Interviewer: The target is a DUF1380 domain-containing protein from Enterobacterales: MYGTVSQLCNRLKAQFEGDQKITLIIWRKEDVMRVMGEEHVTGETATEIICDLATWDRDAQHEAGVGAETLRVLADNICYAAERHNRLVTLSACDVEILLQAAERLPEAGPEGEASAVREALMRIHLAINE

The starting antibody Fv, numbered sequentially along each chain, is: VH: EVQLQQSGAELVKPGASVKLSCTASGFYISGHPMHWVKQRPEQGLEWIGRIVHVYNKIKYDPKFQGKATITADTSSNTAYLQLSSLTSEDTAVYYCARGNPLLYWGQGTTLTVSS VL: DIVLTQSQKFMSTSVGDRVSVTCKASQNVGFDLAWYQQKPGQSPKALIYSADTRQSGVPDRFTGSGSGTDFTLTISNVQSEDLAEYFCQQYEDSLLTFGGGTKLEIK

The predicted pose of the binder on its target:
Amino acid sequence: MYGTVSQLCNRLKAQFEGDQKITLIIWRKEDVMRVMGEEHVTGETATEIICDLATWDRDAQHEAGVGAETLRVLADNICYAAERHNRLVTLSACDVEILLQAAERLPEAGPEGEASAVREALMRIHLAINE
Amino acid sequence: EVQLQQSGAELVKPGASVKLSCTASGFYISGHPMHWVKQRPEQGLEWIGRIVHVYNKIKYDPKFQGKATITADTSSNTAYLQLSSLTSEDTAVYYCARGNPLLYWGQGTTLTVSS
Amino acid sequence: DIVLTQSQKFMSTSVGDRVSVTCKASQNVGFDLAWYQQKPGQSPKALIYSADTRQSGVPDRFTGSGSGTDFTLTISNVQSEDLAEYFCQQYEDSLLTFGGGTKLEIK
Repeated sequence: MYGTVSQLCNRLKAQFEGDQKITLIIWRKEDVMRVMGEEHVTGETATEIICDLATWDRDAQHEAGVGAETLRVLADNICYAAERHNRLVTLSACDVEILLQAAERLPEAGPEGEASAVREALMRIHLAINE
Repeated sequence: EVQLQQSGAELVKPGASVKLSCTASGFYISGHPMHWVKQRPEQGLEWIGRIVHVYNKIKYDPKFQGKATITADTSSNTAYLQLSSLTSEDTAVYYCARGNPLLYWGQGTTLTVSS
Repeated sequence: DIVLTQSQKFMSTSVGDRVSVTCKASQNVGFDLAWYQQKPGQSPKALIYSADTRQSGVPDRFTGSGSGTDFTLTISNVQSEDLAEYFCQQYEDSLLTFGGGTKLEIK
């Protein structure tokens, strides 16, 4: 389970009988940062690690355990995804101009946050092409 | 972005074996359980099993025990489903998907078992 | 095995309508229920997880509700592109199971 304390309380009450005895093992971002070292993981990455851990089914968590190696594997995944997302690519200015013209013809739809991100990306591309 | 790319359609004879692949991009399969799902038009969606590759922990639905073998390879970032002793009942579309809940799905691989 | 029953195999509606797809579990699954949309010729697409949480990129007209054994996917202001089959799936148990599906037709 991953969520706020309030969400988790509701889920526990829905999943288990009120008199059922269980043990909870709790991971907060601070606990992840302590185990891995604060210089190796940010608070945001630590939060993503505990979120990703919840994708493991109960049998998998019982068999593998949740320790430093599991946290490292999850951290490596988050770093890989971030590096891939932020990696630089090299394109010809000609191809970029074609894509810019196509992007500028699309209607602006969806949430304001998405529209702002598209405008910022287009601005960065225009600056790069024009030096 | 997270993407699962599956191998192409297969046409095989009864009694043969086949190995289907699912290559991940945007994440390492070592950190997320990888699932396989079978779909036949009249039978709906059937969960086959999953692998937690980092610890090589595999769970199957009992109905697929002995039929299916799930493996993975970190060097190619690829999960595999091998099906043995193929029959017409194995004709289906097979999907790979990432971890609970199954939020990311491959495009599916059509397997046809025909004489 | 946890059996998920979607009692209506087919539903017919019109653009702009509100429709509800139901799913009943044979035992308590808490909030560990997901909803998928599958359009013809496509793979399943996650709509809802944790019973009521929309997946990123899913329109606000899709809402999930329920817990325990009784779950509902509600589609408000139905659009023509909502022509699909809808499946529930539980992940409370490590042995994942799916509902039989509900085909939504748009007039």

All structures and binding effects here are computed predictions, not measurements.

What happens with heavy-chain R50P/light-chain S94T?

Designer: Predicted binding is sharply reduced, and the model cannot place the antibody reliably. The swaps remove the CDR-H2 arginine's salt bridge to target D57 and alter a CDR-L3 serine that hydrogen-bonds to target D57 and D59. Either could be responsible.

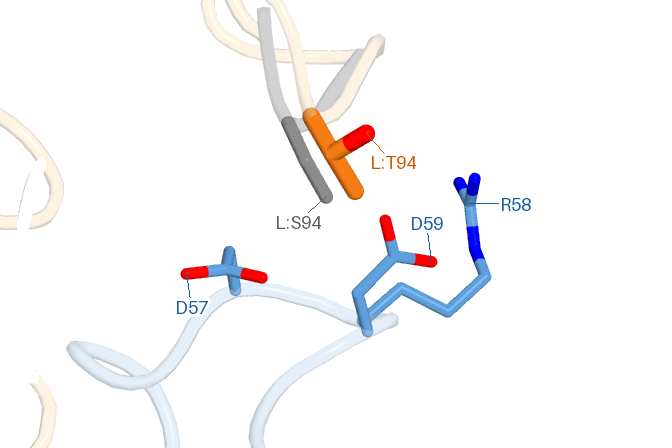
Light-chain S94T, overlaid on the earlier pose near target D57, R58 and D59, with the old side chain gray, the new orange and target residues blue. In every panel, a dashed line is a polar contact in that particular model; the text follows the consensus of the predictions, so the two can differ.

Interviewer: And light-chain S94T alone?

Designer: Predicted binding is essentially unchanged, so the starting design remains the incumbent. Threonine retains a hydroxyl and bonds to both target aspartates, though two hydrogen bonds disappear elsewhere. That points to heavy-chain R50P as the previous design's problem.

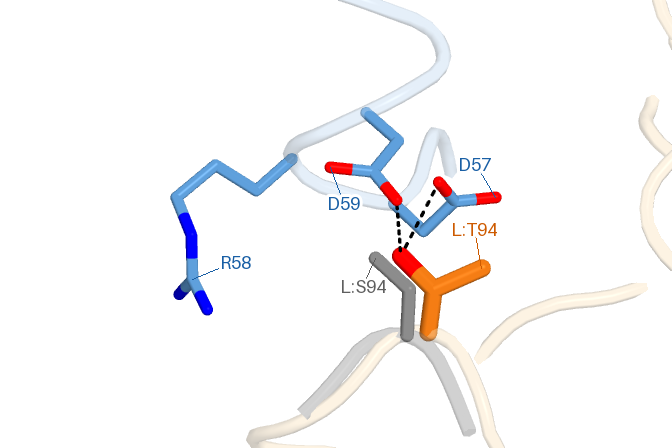
Light-chain S94T beside target D57, R58 and D59.

Interviewer: What about heavy-chain S30E, in CDR-H1?

Designer: It ranks about level and is not kept. Serine only grazes target V73 and N77; glutamate rests against V73 but finds no partner for its charge.

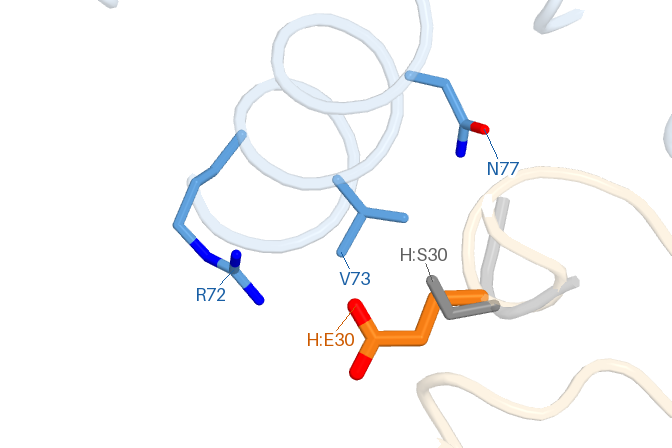
Heavy-chain S30E near target R72, V73 and N77.

Interviewer: How does heavy-chain R50V/light-chain D32N fare?

Designer: The calculation strongly disfavors it, leaving the binding position uncertain. The light-chain aspartate only brushes target Q15, so the likelier cause is valine's inability to form a salt bridge with target D57.

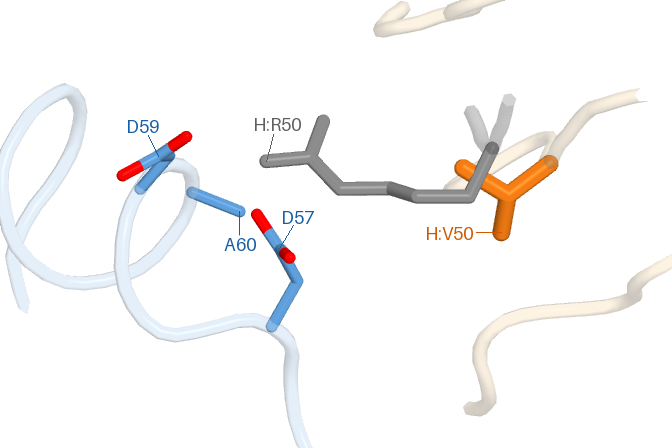
Heavy-chain R50V near target D57, D59 and A60.

Interviewer: And heavy-chain H32S/K57T?

Designer: Predicted binding improves, making this the incumbent. In CDR-H1, a histidine lying against target D52 becomes a small serine that hydrogen-bonds to target N77. In CDR-H2, threonine contacts target E63 as lysine did. Light-chain E92 loses a backbone hydrogen bond to target R58. Neither swap can take sole credit.

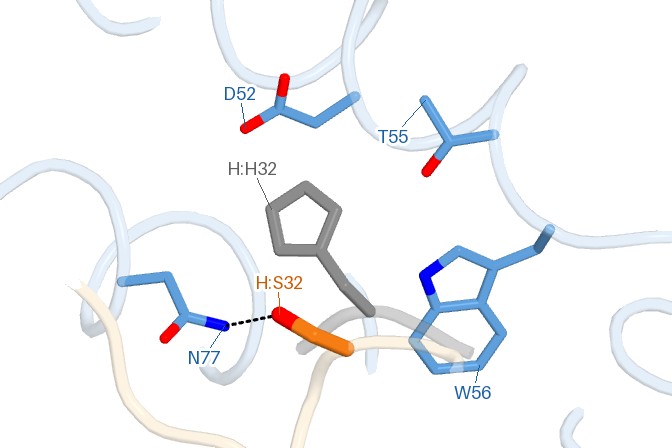
Heavy-chain H32S among target D52, T55, W56 and N77.

Interviewer: What does heavy-chain G31E/R98K do?

Designer: It ranks lower. Glycine's backbone bond to target W56 goes, and the glutamate, while touching target I78, sits near target E48 and D52, where repulsion is plausible. Heavy-chain Y28 also shifts from target D76 and N77 toward A81. In CDR-H3, arginine's faint contact with target D52 gives way to a lysine with no stable partner.

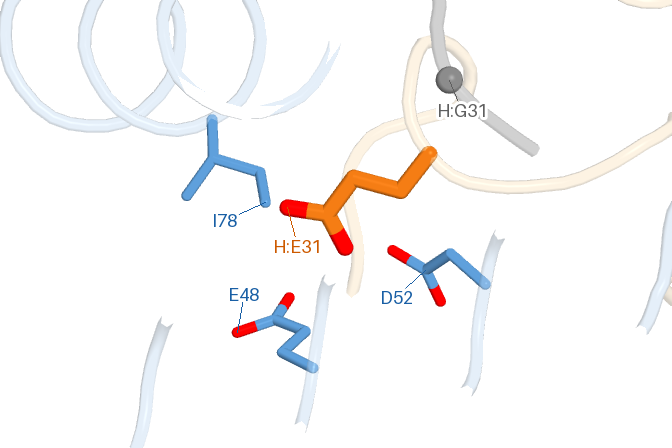
Heavy-chain G31E near target E48, D52 and I78, with the old binder overlaid on the new pose.

Interviewer: How about heavy-chain V54L/light-chain E92Y?

Designer: By the model, it is less likely to bind. The CDR-H2 leucine keeps target V73 and reaches E69. The CDR-L3 tyrosine gains a backbone bond to target R58, but gives up glutamate's salt bridge there and its hydrogen bond to target Q15. Those losses may outweigh the gains, which include a salt bridge between light-chain D32 and target R11.

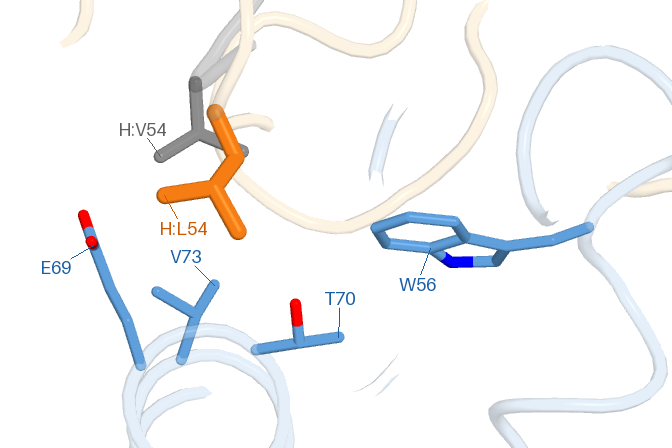
Heavy-chain V54L among target W56, E69, T70 and V73.

Interviewer: And heavy-chain K59H/N100D?

Designer: It ranks far lower, with no trustworthy placement. The CDR-H2 lysine forms a salt bridge with target D59, which the shorter, mostly neutral histidine probably cannot replace. The CDR-H3 asparagine pairs backbone to backbone with target T55, and aspartate would bring negative charge near target D57. Both may contribute.

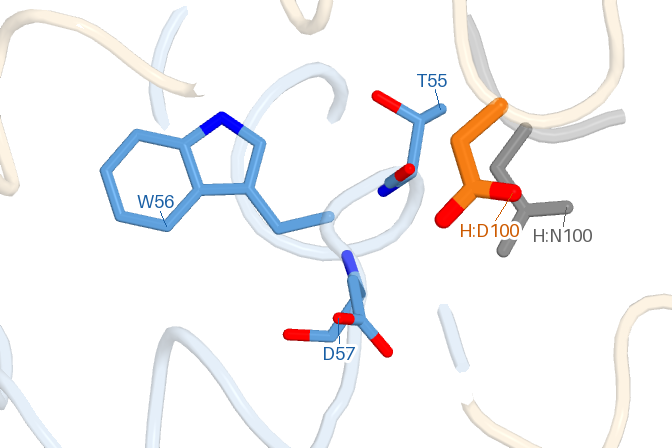
Heavy-chain N100D near target T55, W56 and D57.

Interviewer: What comes of heavy-chain Y28D?

Designer: Predicted binding is reduced. This CDR-H1 tyrosine lies along a target helix, touching D76, N77, Y80 and E83, with hydrogen bonds to N77 and E83. Aspartate touches only N77 and Y80 and makes neither bond. It seems too small, and poorly matched to the acidic neighbors.

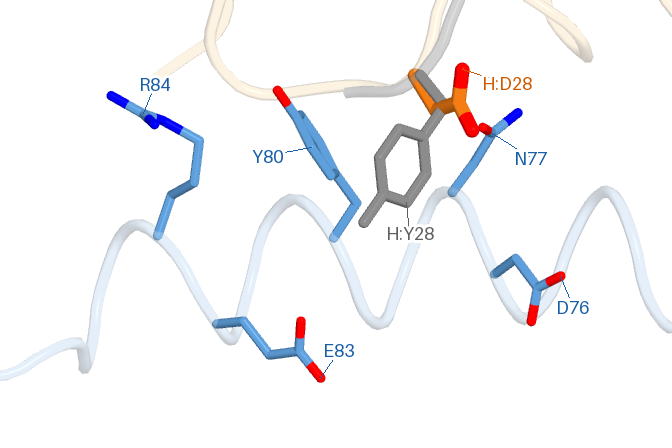
Heavy-chain Y28D beside target D76, N77, Y80, E83 and R84.

Interviewer: And heavy-chain S32H/N56D?

Designer: The ranking holds about steady, and the incumbent stays. Histidine returns to target D52, giving up serine's bond to target N77, while neither residue at heavy-chain 56 makes a lasting contact. So serine may not explain the earlier gain by itself, though the second swap clouds the comparison.

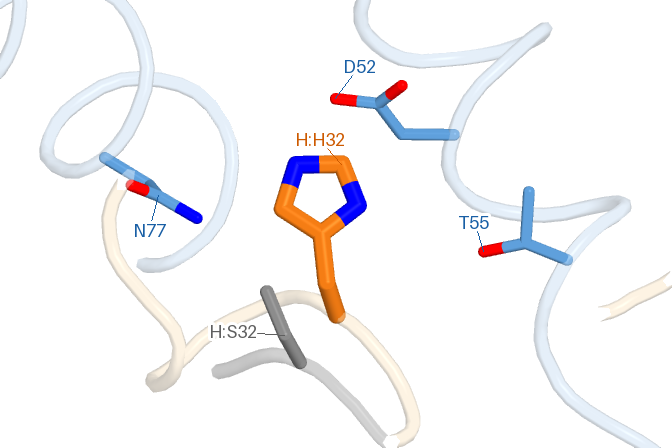
Heavy-chain S32H near target D52, T55 and N77.

Interviewer: What about heavy-chain V52W/N100L?

Designer: It is much less likely to bind, by the model, which settles on no dependable arrangement. The CDR-H2 valine sits against target W56, where tryptophan may be too bulky. Leucine also replaces the polar asparagine beside target T55. Their effects cannot be separated.

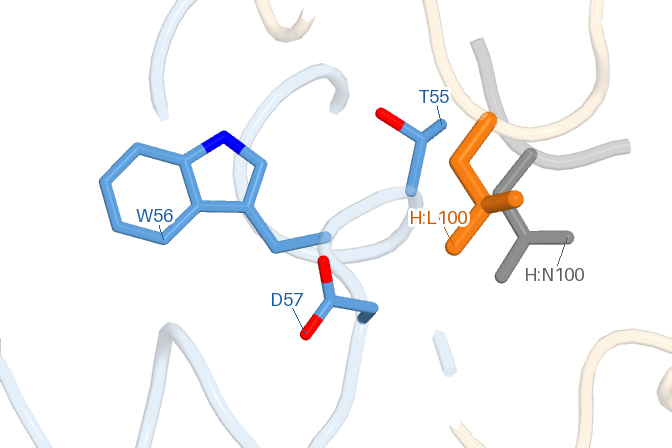
Heavy-chain N100L near target T55, W56 and D57.

Interviewer: How does heavy-chain Y28L/light-chain G30N do?

Designer: The calculation disfavors it. Leucine preserves most of tyrosine's contacts but loses target E83. In CDR-L1, asparagine touches target Q15 without glycine's backbone bond to it, and light-chain N28 and E92 lose hydrogen bonds to target A14 and Q15. The setback could come from either chain.

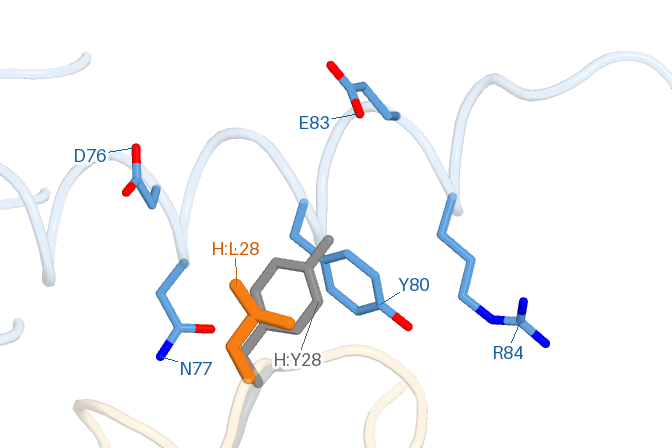
Heavy-chain Y28L beside target D76, N77, Y80, E83 and R84.

Interviewer: And light-chain S94L?

Designer: It ranks higher and becomes the incumbent. Leucine gives up serine's hydrogen bonds to target D57 and D59 but still rests against both. Heavy-chain K59 switches its salt bridge from target D59 to E63, and the heavy-chain G31 backbone bonds to target N77. The hydroxyl appears dispensable; a snugger fit may help, but the contacts do not clearly explain the gain.

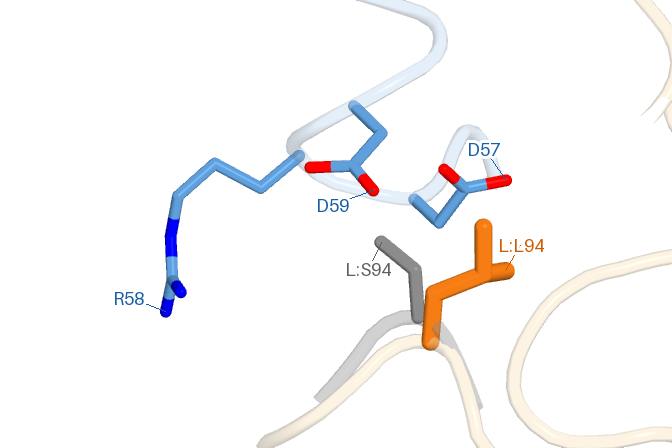
Light-chain S94L beside target D57, R58 and D59.

Interviewer: What happens with heavy-chain P33A/N100S?

Designer: Predicted binding falls. Alanine loses the CDR-H1 proline's contact with target W56, and serine only skims target T55 and D57, without asparagine's backbone bond to T55. Hydrogen bonds to target N77 and T70 also go. Shrinking both side chains probably loosens the fit around this target loop.

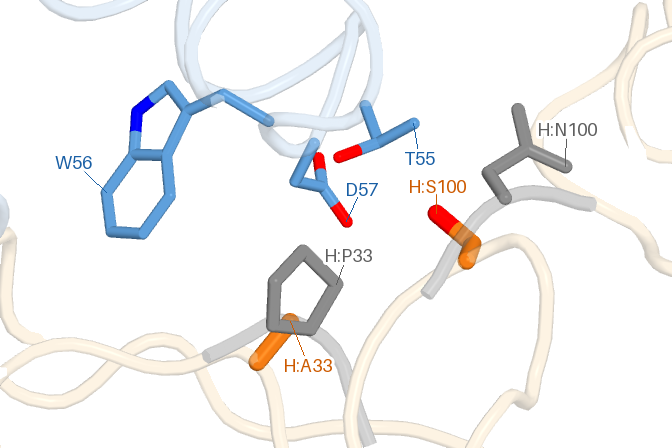
Heavy-chain P33A/N100S near target T55, W56 and D57.

Interviewer: And heavy-chain R50S/light-chain N28T?

Designer: It is heavily disfavored by the calculation, and its orientation is unresolved. The CDR-L1 asparagine's bond to the target A14 backbone may matter. Still, proline, valine and serine at heavy-chain 50 all accompany the same collapse, suggesting that the salt bridge to target D57 is an anchor.

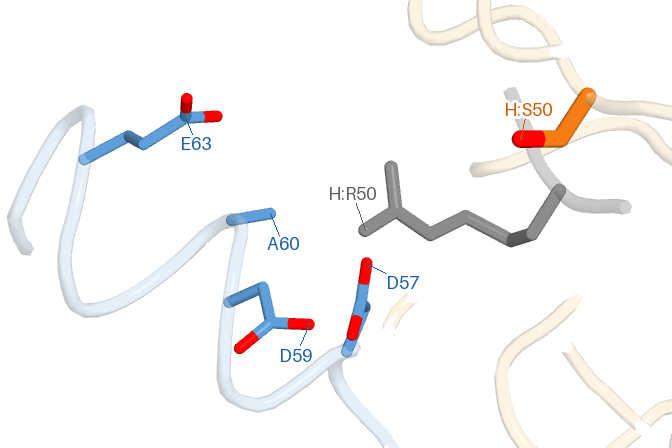
Heavy-chain R50S near target D57, D59, A60 and E63.

Interviewer: What about heavy-chain G26Y/T57I?

Designer: Predicted binding is improved, and it takes over as the incumbent. Where the CDR-H1 glycine hardly reaches target N77 and Y80, tyrosine lies against target R84 and H85 and hydrogen-bonds to R87. Isoleucine keeps target E63 and adds A64, while heavy-chain K59 loses its salt bridge to E63. Both swaps cover more surface, so either or both may help.

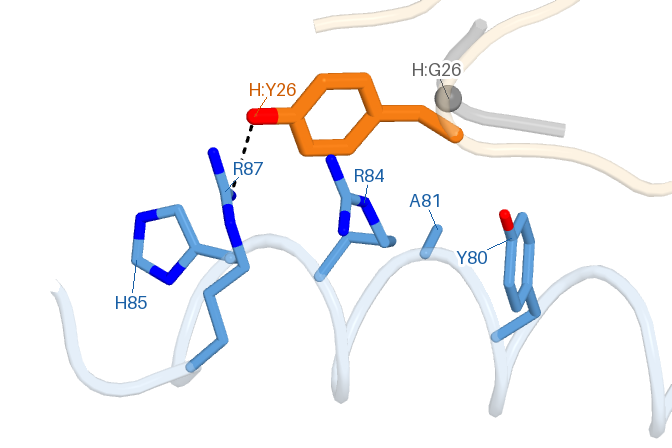
Heavy-chain G26Y near target Y80, A81, R84, H85 and R87.

Interviewer: Which design is best overall?

Designer: That one. It carries heavy-chain G26Y/H32S/K57I and light-chain S94L, ranks far above the start, and has a confidently predicted interface. Its sequence is: VH: EVQLQQSGAELVKPGASVKLSCTASYFYISGSPMHWVKQRPEQGLEWIGRIVHVYNIIKYDPKFQGKATITADTSSNTAYLQLSSLTSEDTAVYYCARGNPLLYWGQGTTLTVSS VL: DIVLTQSQKFMSTSVGDRVSVTCKASQNVGFDLAWYQQKPGQSPKALIYSADTRQSGVPDRFTGSGSGTDFTLTISNVQSEDLAEYFCQQYEDLLLTFGGGTKLEIK

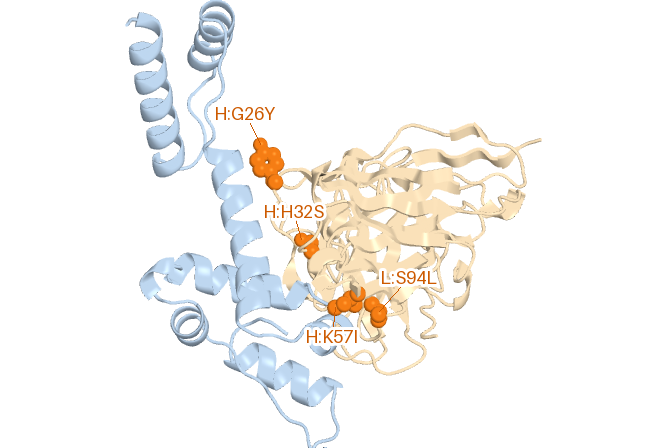
The whole final complex, with the target pale blue, the binder pale orange and side chains that differ from the start as orange spheres.

Interviewer: What does this target want from a binder?

Designer: Around the target's W56 and D57 loop, the predictions favor arginine at heavy-chain 50 for the salt bridge, compact nonpolar heavy-chain P33 and V52 against the tryptophan, and heavy-chain N100 beside target T55. Leucine is preferred at light-chain 94.

Along the target's helices, they favor tyrosine at heavy-chain 28 and support keeping heavy-chain Y55 at target T70, light-chain F31 against target R11 and A14, and light-chain E92 paired with target R58. Tyrosine at heavy-chain 26 and isoleucine at 57 are favored together.

They argue against removing the heavy-chain 50 arginine or putting acidic side chains at heavy-chain 28, 31 or 100, near the target's own acids. Bulk at heavy-chain 52 also looks risky. Much of this evidence comes from paired swaps, so the preferences at heavy-chain 28 and light-chain 94 are the most directly supported.